The target is a DUF6876 domain-containing protein from Burkholderiales.

Target sequence: MSNSEFDAAMLGQFTGTEHYYRISPSTVITDGCKYLADEAGAYWLMDAIASYLPQFTGREEFISAKLNVTRGSAELALDNGNGKVLDRQHIPFTDFPLPAITLYACWSGDFWFLLLPSEY

Starting nanobody sequence: EVQLVESGGGLVQPGGSLTLSCAASGSLSSFATVAWYRQAPGKKRELVAGIYRRGFTRYMDSVKGRFTISRDNAKNSVYLQMNSLRAEDTAVYYCAARDSSSPRFGYWGQGTLVTVSS

In silico complex, binder last:
């Protein structure tokens, strides 16, 4: 059986989560985000998003994080879901296997959790 | 401390084949990804192919169907099989590795030259 390229459609199979996995004191990830991080070698993406979240505690309850990959570099852009840009980060080199991905961060009342849009 | 050593480069005619090898002094399977990059004279370094620890692979569009990346854990090596070579594939090829906590490749080999010429 030959190896296959990572397929974005596989992420759509995650429509909810059974477990949460802690990645920092303030942030956990869902089953879908764990799958993405494990399969694409992308815990750095989870960590990058999580690094921004504490500054928004009490100010935002929902954050959309979009990674756009162009010619081996990427831009991570965070917004509040209502057109307000919160921050962005340039990533000079990445082998991320998709041309783009969106993750959500939601405040639970006690911690932030990262999830795939299909798990929202 | 981890060192990557490429081999297998050389001169080959268009339409020919070469296999590049990347051997590591430490365990290659512990990295989140291992990749082949290439750089032609006057051009920017570009990702050619990558293999993820869990087995997924990635290829740039111009090499899909011609190049195959593979891993042999017993030999602690990653390979790039290059078939149907074209003049545009001429470049220095580099092996690189990264862990899952960094988007940046932190480990690079010295490169091996591939020349495709009649």

The site joins the target's N-terminal loop (S2 to F6), a partly helical stretch (D38 to W44), and strand residue I91 with the loop F93 to P97. It mixes acidic and hydrophobic side chains with exposed backbone. Numbering runs sequentially along each chain, following no antibody scheme. All structures, and all gains or losses in binding, are computed rather than measured. Each variant modifies the parent sequence, the best nanobody so far.

## Variant 1

Y52->F + R54->A + R58->Q + F105->A, placed in the parent sequence, shifts predicted binding sharply for the worse. In the parent, Y52 and R58 hydrogen-bond to the backbone around target D95, F105 rests against D95, and R54 forms salt bridges with target D38 and E39. No reliable complex emerges, and no single swap can be blamed.

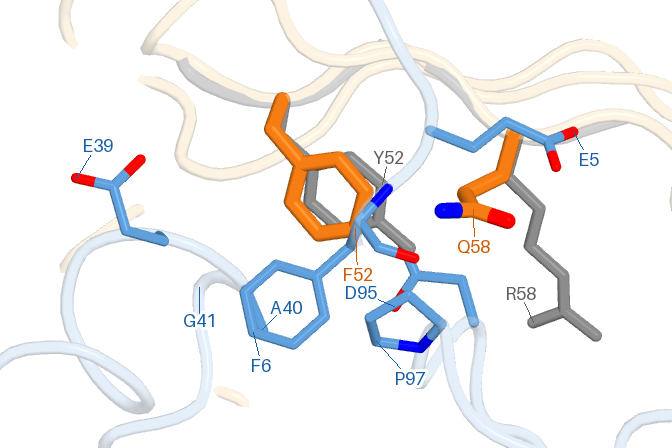
Y52->F and R58->Q overlaid on the parent's pose near target A40, D95 and P97, with old side chains gray, new ones orange and target residues blue. Each close-up shows one of several predicted models, with close polar atoms joined by dashes; the text counts only contacts that most of the models share.

## Variant 2

Consider R58->K, which greatly worsens modelled binding. Arginine hydrogen-bonds to the backbone of target D95 and F96, whereas the lysine variant cannot be placed reliably. Keeping the charge appears insufficient in this parent.

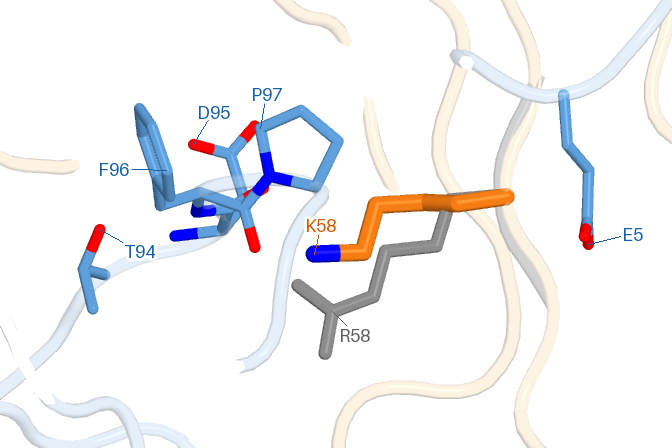
R58->K overlaid on the parent's pose beside target D95 and F96.

## Variant 3

Computed for Y52->F + R58->K: much weaker binding. The tyrosine hydroxyl and arginine guanidinium, both directed at the target's D95 loop, are gone, and the pose becomes uncertain. Phenylalanine does not rescue lysine here.

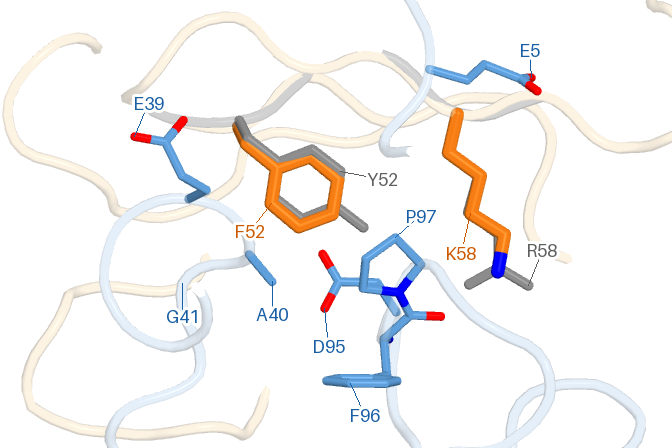
Y52->F and R58->K overlaid on the parent's pose near target A40, D95 and F96.

## Variant 4

In silico, I51->L + Y59->F + S100->M + F105->S should lower affinity greatly. Binder I51 and Y59 only graze the target, but S100 hydrogen-bonds along target A42 to W44 and F105 meets target D95. The latter two swaps are likelier causes, though no dependable structure confirms this.

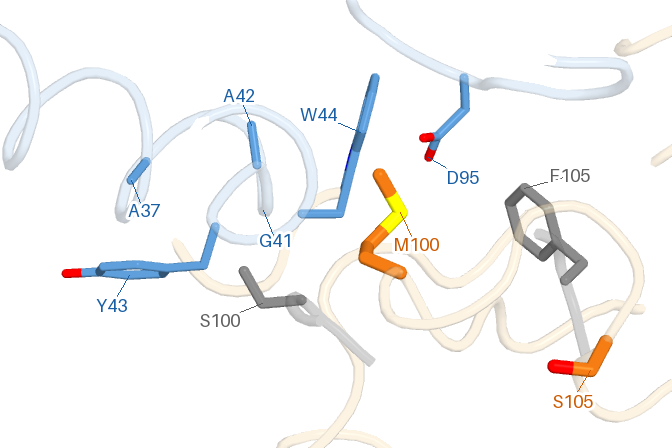
S100->M and F105->S overlaid on the parent's pose near target Y43, W44 and D95.

## Variant 5

Set against the parent sequence, R54->H + T57->R + S101->Y + S102->G is far inferior in predicted binding. The parent's T57 lies along target N3 and S4, and both serines skim target W44. Mostly neutral histidine probably forfeits R54's salt bridges, but the unresolved pose leaves the cause open.

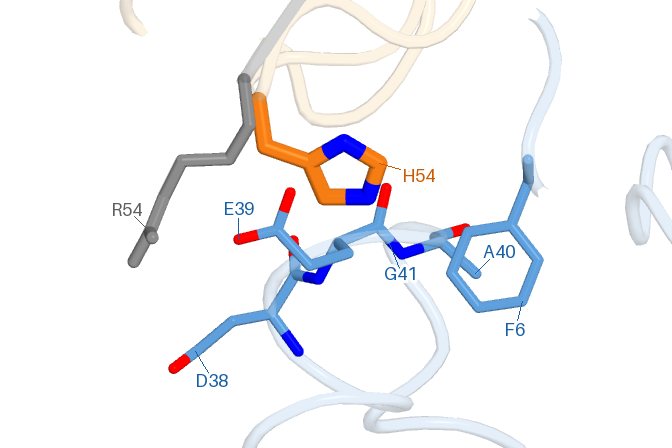
R54->H overlaid on the parent's pose beside target D38 and E39.

## Variant 6

Introducing A32->Y + Y52->L + R54->K + R58->W shifts computed binding very unfavorably. Three side chains making polar contacts change together, while a large ring replaces an alanine bordering target G41. Lost bonds or crowding could explain why no convincing complex forms.

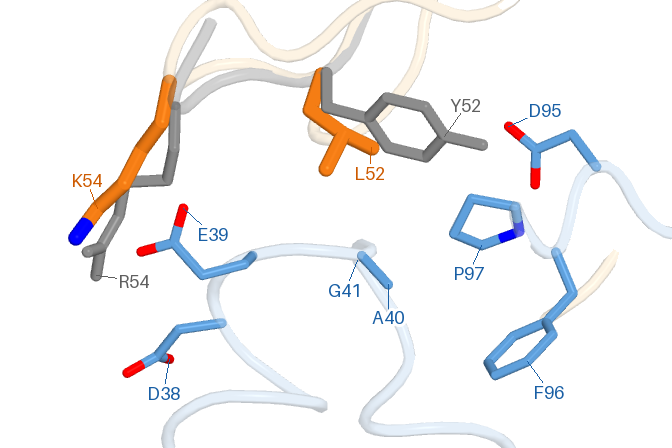
Y52->L and R54->K overlaid on the parent's pose near target D38, E39 and D95.

## Variant 7

Consider R54->K + R104->V, which leaves predicted binding about the same. Lysine still lies against target E39 but loses both salt bridges, and valine gives up a faint contact with target F93. Those bridges seem dispensable in this combination. The starting sequence remains the parent.

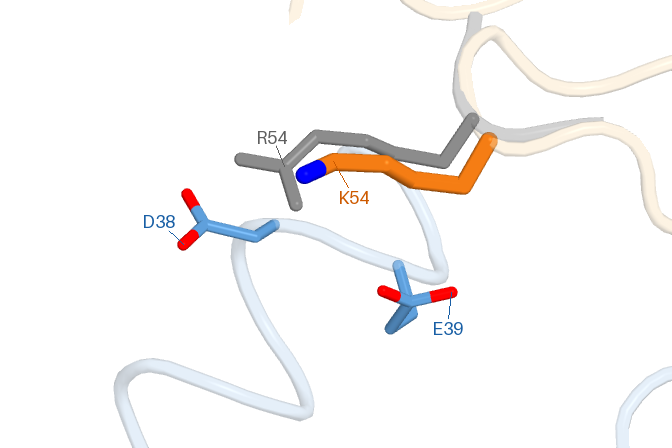
R54->K beside target D38 and E39.

## Variant 8

Computed for R104->E + F105->P: much tighter binding. Glutamate settles against target F93, which arginine only brushed. Proline relinquishes target D95, while binder R98 gains packing there and binder F56 reaches target P97. Proline may stiffen CDR3 in a useful shape, although neither swap is tested alone. Both are carried forward.

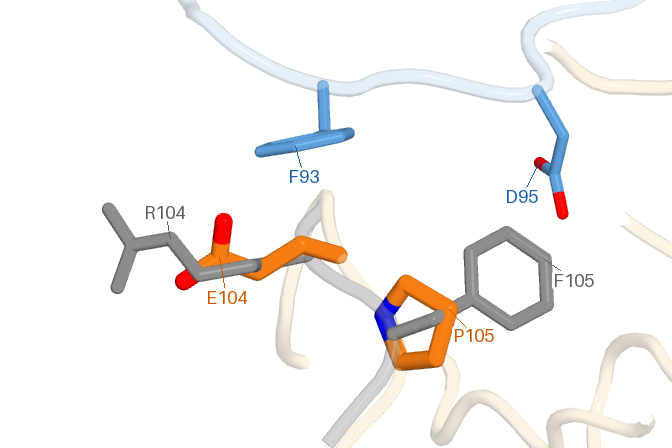
R104->E and F105->P near target F93 and D95.

## Variant 9

In silico, R53->K should raise affinity. Neither side chain at this CDR2 position touches the target consistently, so contacts do not explain the gain. The swap joins the parent sequence.

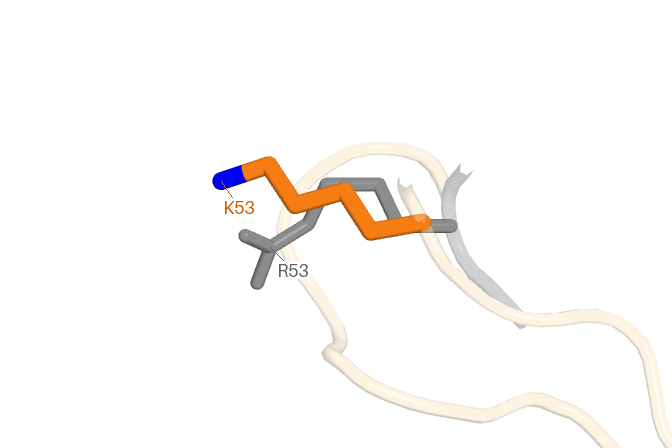
R53->K, with no target residue close enough to draw.

## Variant 10

R58->K is set against the updated parent sequence, and its modelled binding is far inferior. Arginine here lies against target P97 as well as bonding to the D95 and F96 backbone. Lysine alone again yields no trustworthy pose.

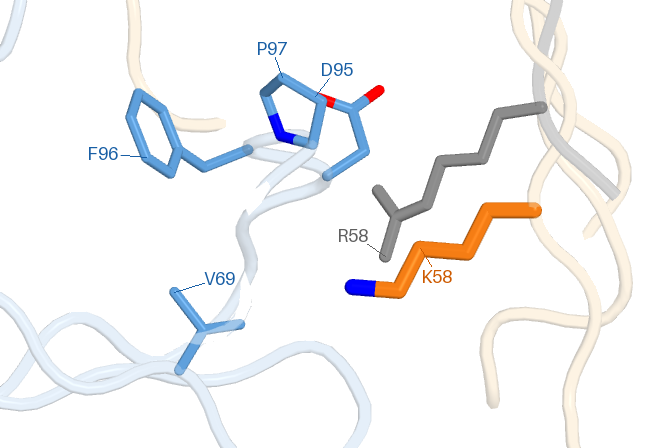
R58->K near target D95, F96 and P97.

## Variant 11

R98->H + P103->F, placed in the parent sequence, sharply reduces predicted binding. Binder R98 links the backbone of target A40 and G41 to a salt bridge with D95, while binder P103 nestles against target W44 and I91. Histidine may be too short and phenylalanine too bulky, but their placement is uncertain.

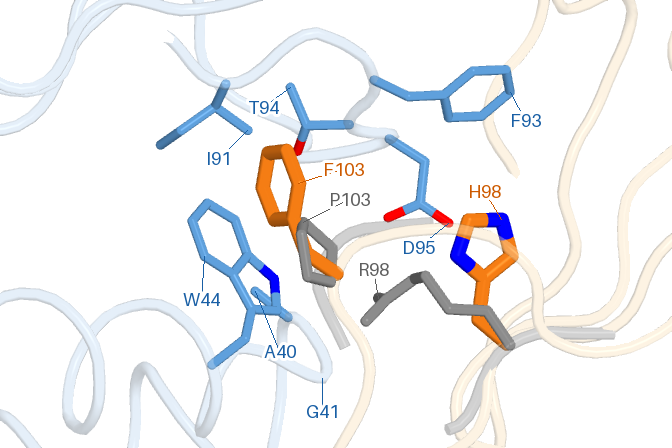
R98->H and P103->F overlaid on the parent's pose near target G41, W44, I91 and D95.

## Variant 12

Consider F56->R + T57->L + S100->H + E104->V, which is expected to worsen binding. Arginine gains a salt bridge to target E39, and histidine preserves serine's contacts. However, leucine loses the hydrogen bonds to target S4 and valine loosens contact with target F93, losses that plausibly outweigh the new bridge.

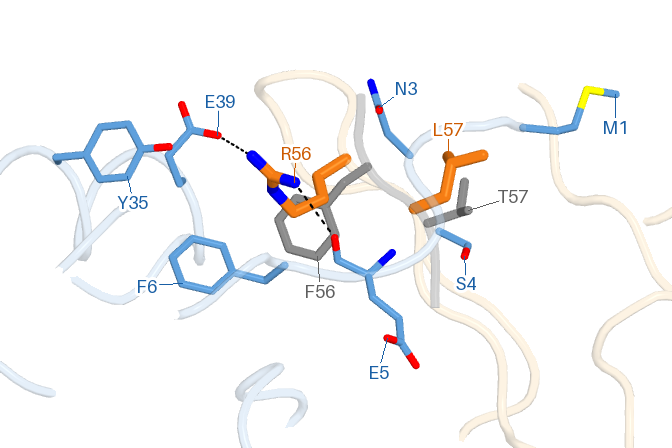
F56->R and T57->L near target S4, E5, F6 and E39.

## Variant 13

Computed for Y52->F + T57->N + R58->K + D99->S: tighter binding. Phenylalanine loses the hydrogen bond to target D95 but gains packing against P97. Asparagine retains backbone pairing with target S4 and adds packing and a hydrogen bond to N3. Lysine leaves target P97 yet maintains the D95 and F96 backbone bonds. Binder position 99 has no lasting contact either way.

Y52->F + R58->K fares badly in the starting sequence, so its acceptance presumably depends on the accompanying or inherited swaps. All four are kept.

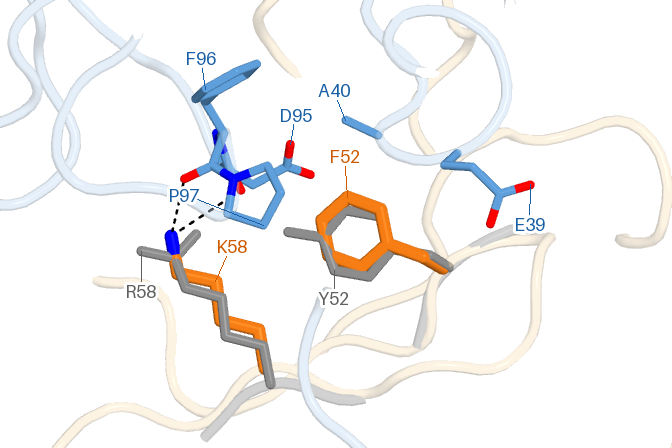
Y52->F and R58->K near target A40, D95, F96 and P97.

## Variant 14

In silico, S102->I + P103->H should lower affinity steeply. Serine only skirts target W44, whereas proline fits against W44 and I91. No credible pose results. Both variants replacing P103 fare badly, suggesting its compact ring matters, though neither isolates it.

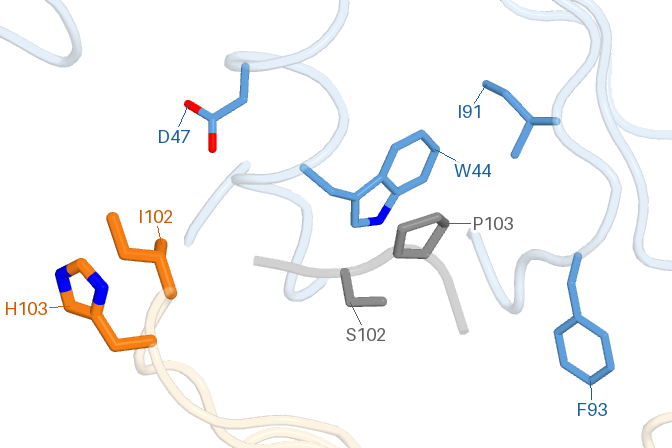
S102->I and P103->H overlaid on the parent's pose near target W44 and I91.

## Variant 15

Compared with the parent sequence, T33->N + R98->N is far inferior in computed binding. Binder T33 and R98 hold target D95 by a hydrogen bond and a salt bridge, respectively. Asparagine lacks arginine's reach and charge, which may explain why the complex cannot be modelled reliably.

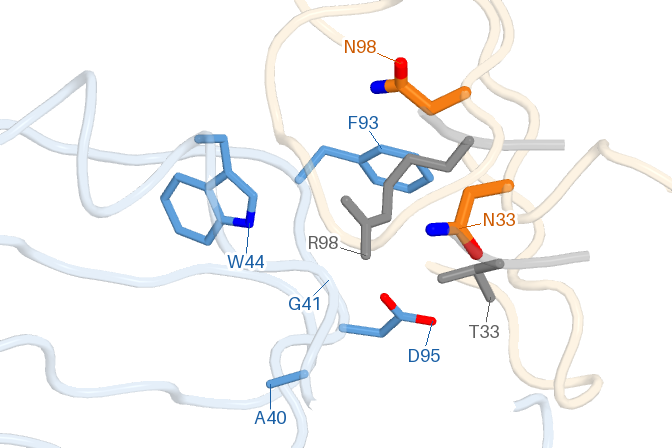
T33->N and R98->N near target A40, G41 and D95.

## Variant 16

Placing F56->L + S100->G in the parent sequence shifts predicted binding unfavorably. Leucine keeps target E5, F6 and P97 but misses E39. Glycine retains the backbone pairing but loses packing against target G41 and Y43. Binder A32, R98 and W108 also lose contacts with target G41, A40 and F93, respectively, suggesting a generally looser fit.

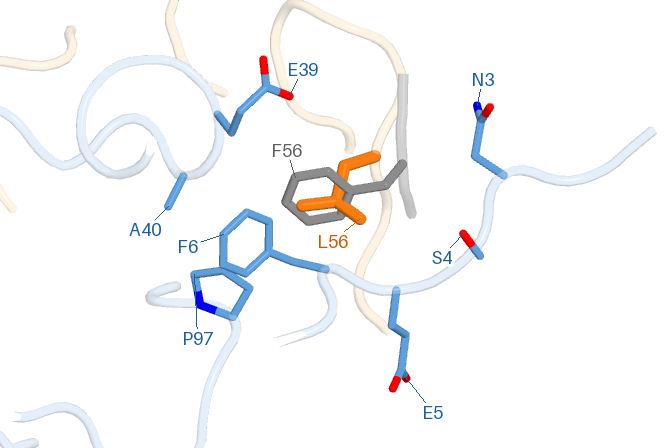
F56->L near target E5, F6, E39 and P97.

## Variant 17

Consider F52->M + R54->F, which greatly worsens modelled binding. Methionine keeps target P97 but loses A40 and D95. The new phenylalanine covers target D38 and E39 without balancing their charge. Binder F56 also leaves target P97, and binder K58 loses its bond to target D95, suggesting that CDR2 sits less snugly.

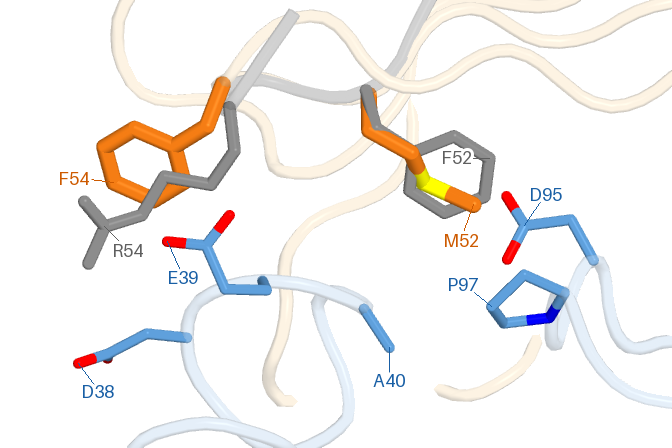
F52->M and R54->F near target D38, E39, A40, D95 and P97.

## The resulting design

Variant 13 is the best overall, with far better predicted binding than the start. It carries Y52->F + R53->K + T57->N + R58->K + D99->S + R104->E + F105->P.

Final sequence: EVQLVESGGGLVQPGGSLTLSCAASGSLSSFATVAWYRQAPGKKRELVAGIFKRGFNKYMDSVKGRFTISRDNAKNSVYLQMNSLRAEDTAVYYCAARSSSSPEPGYWGQGTLVTVSS

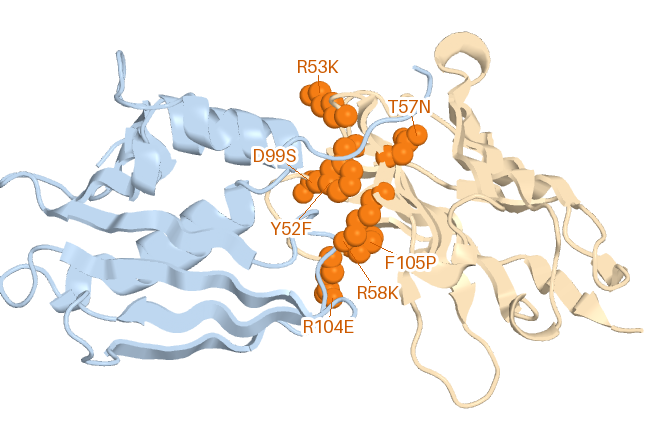
The final complex, with the target pale blue, the binder pale orange and side chains differing from the start as orange spheres.

The predictions favor a binder that surrounds target D95 with hydrogen-bond donors and positive charge: threonine at 33, arginine at 98, and a long basic side chain at 58. Arginine is the safer choice there, since lysine is accepted only alongside other swaps. Binder N57 and S100 pair with exposed target backbone on either side.

For packing, they favor aromatic rings at binder positions 52 and 56, proline at 103 against target W44 and I91, and the binder's E104 and P105 together against target F93. A basic residue at 54 suits target D38 and E39, even without salt bridges. Mostly on the evidence of combined swaps, they discourage shortening binder R98, enlarging P103, stripping the side chain from S100, or giving up the rings at 52 and 56.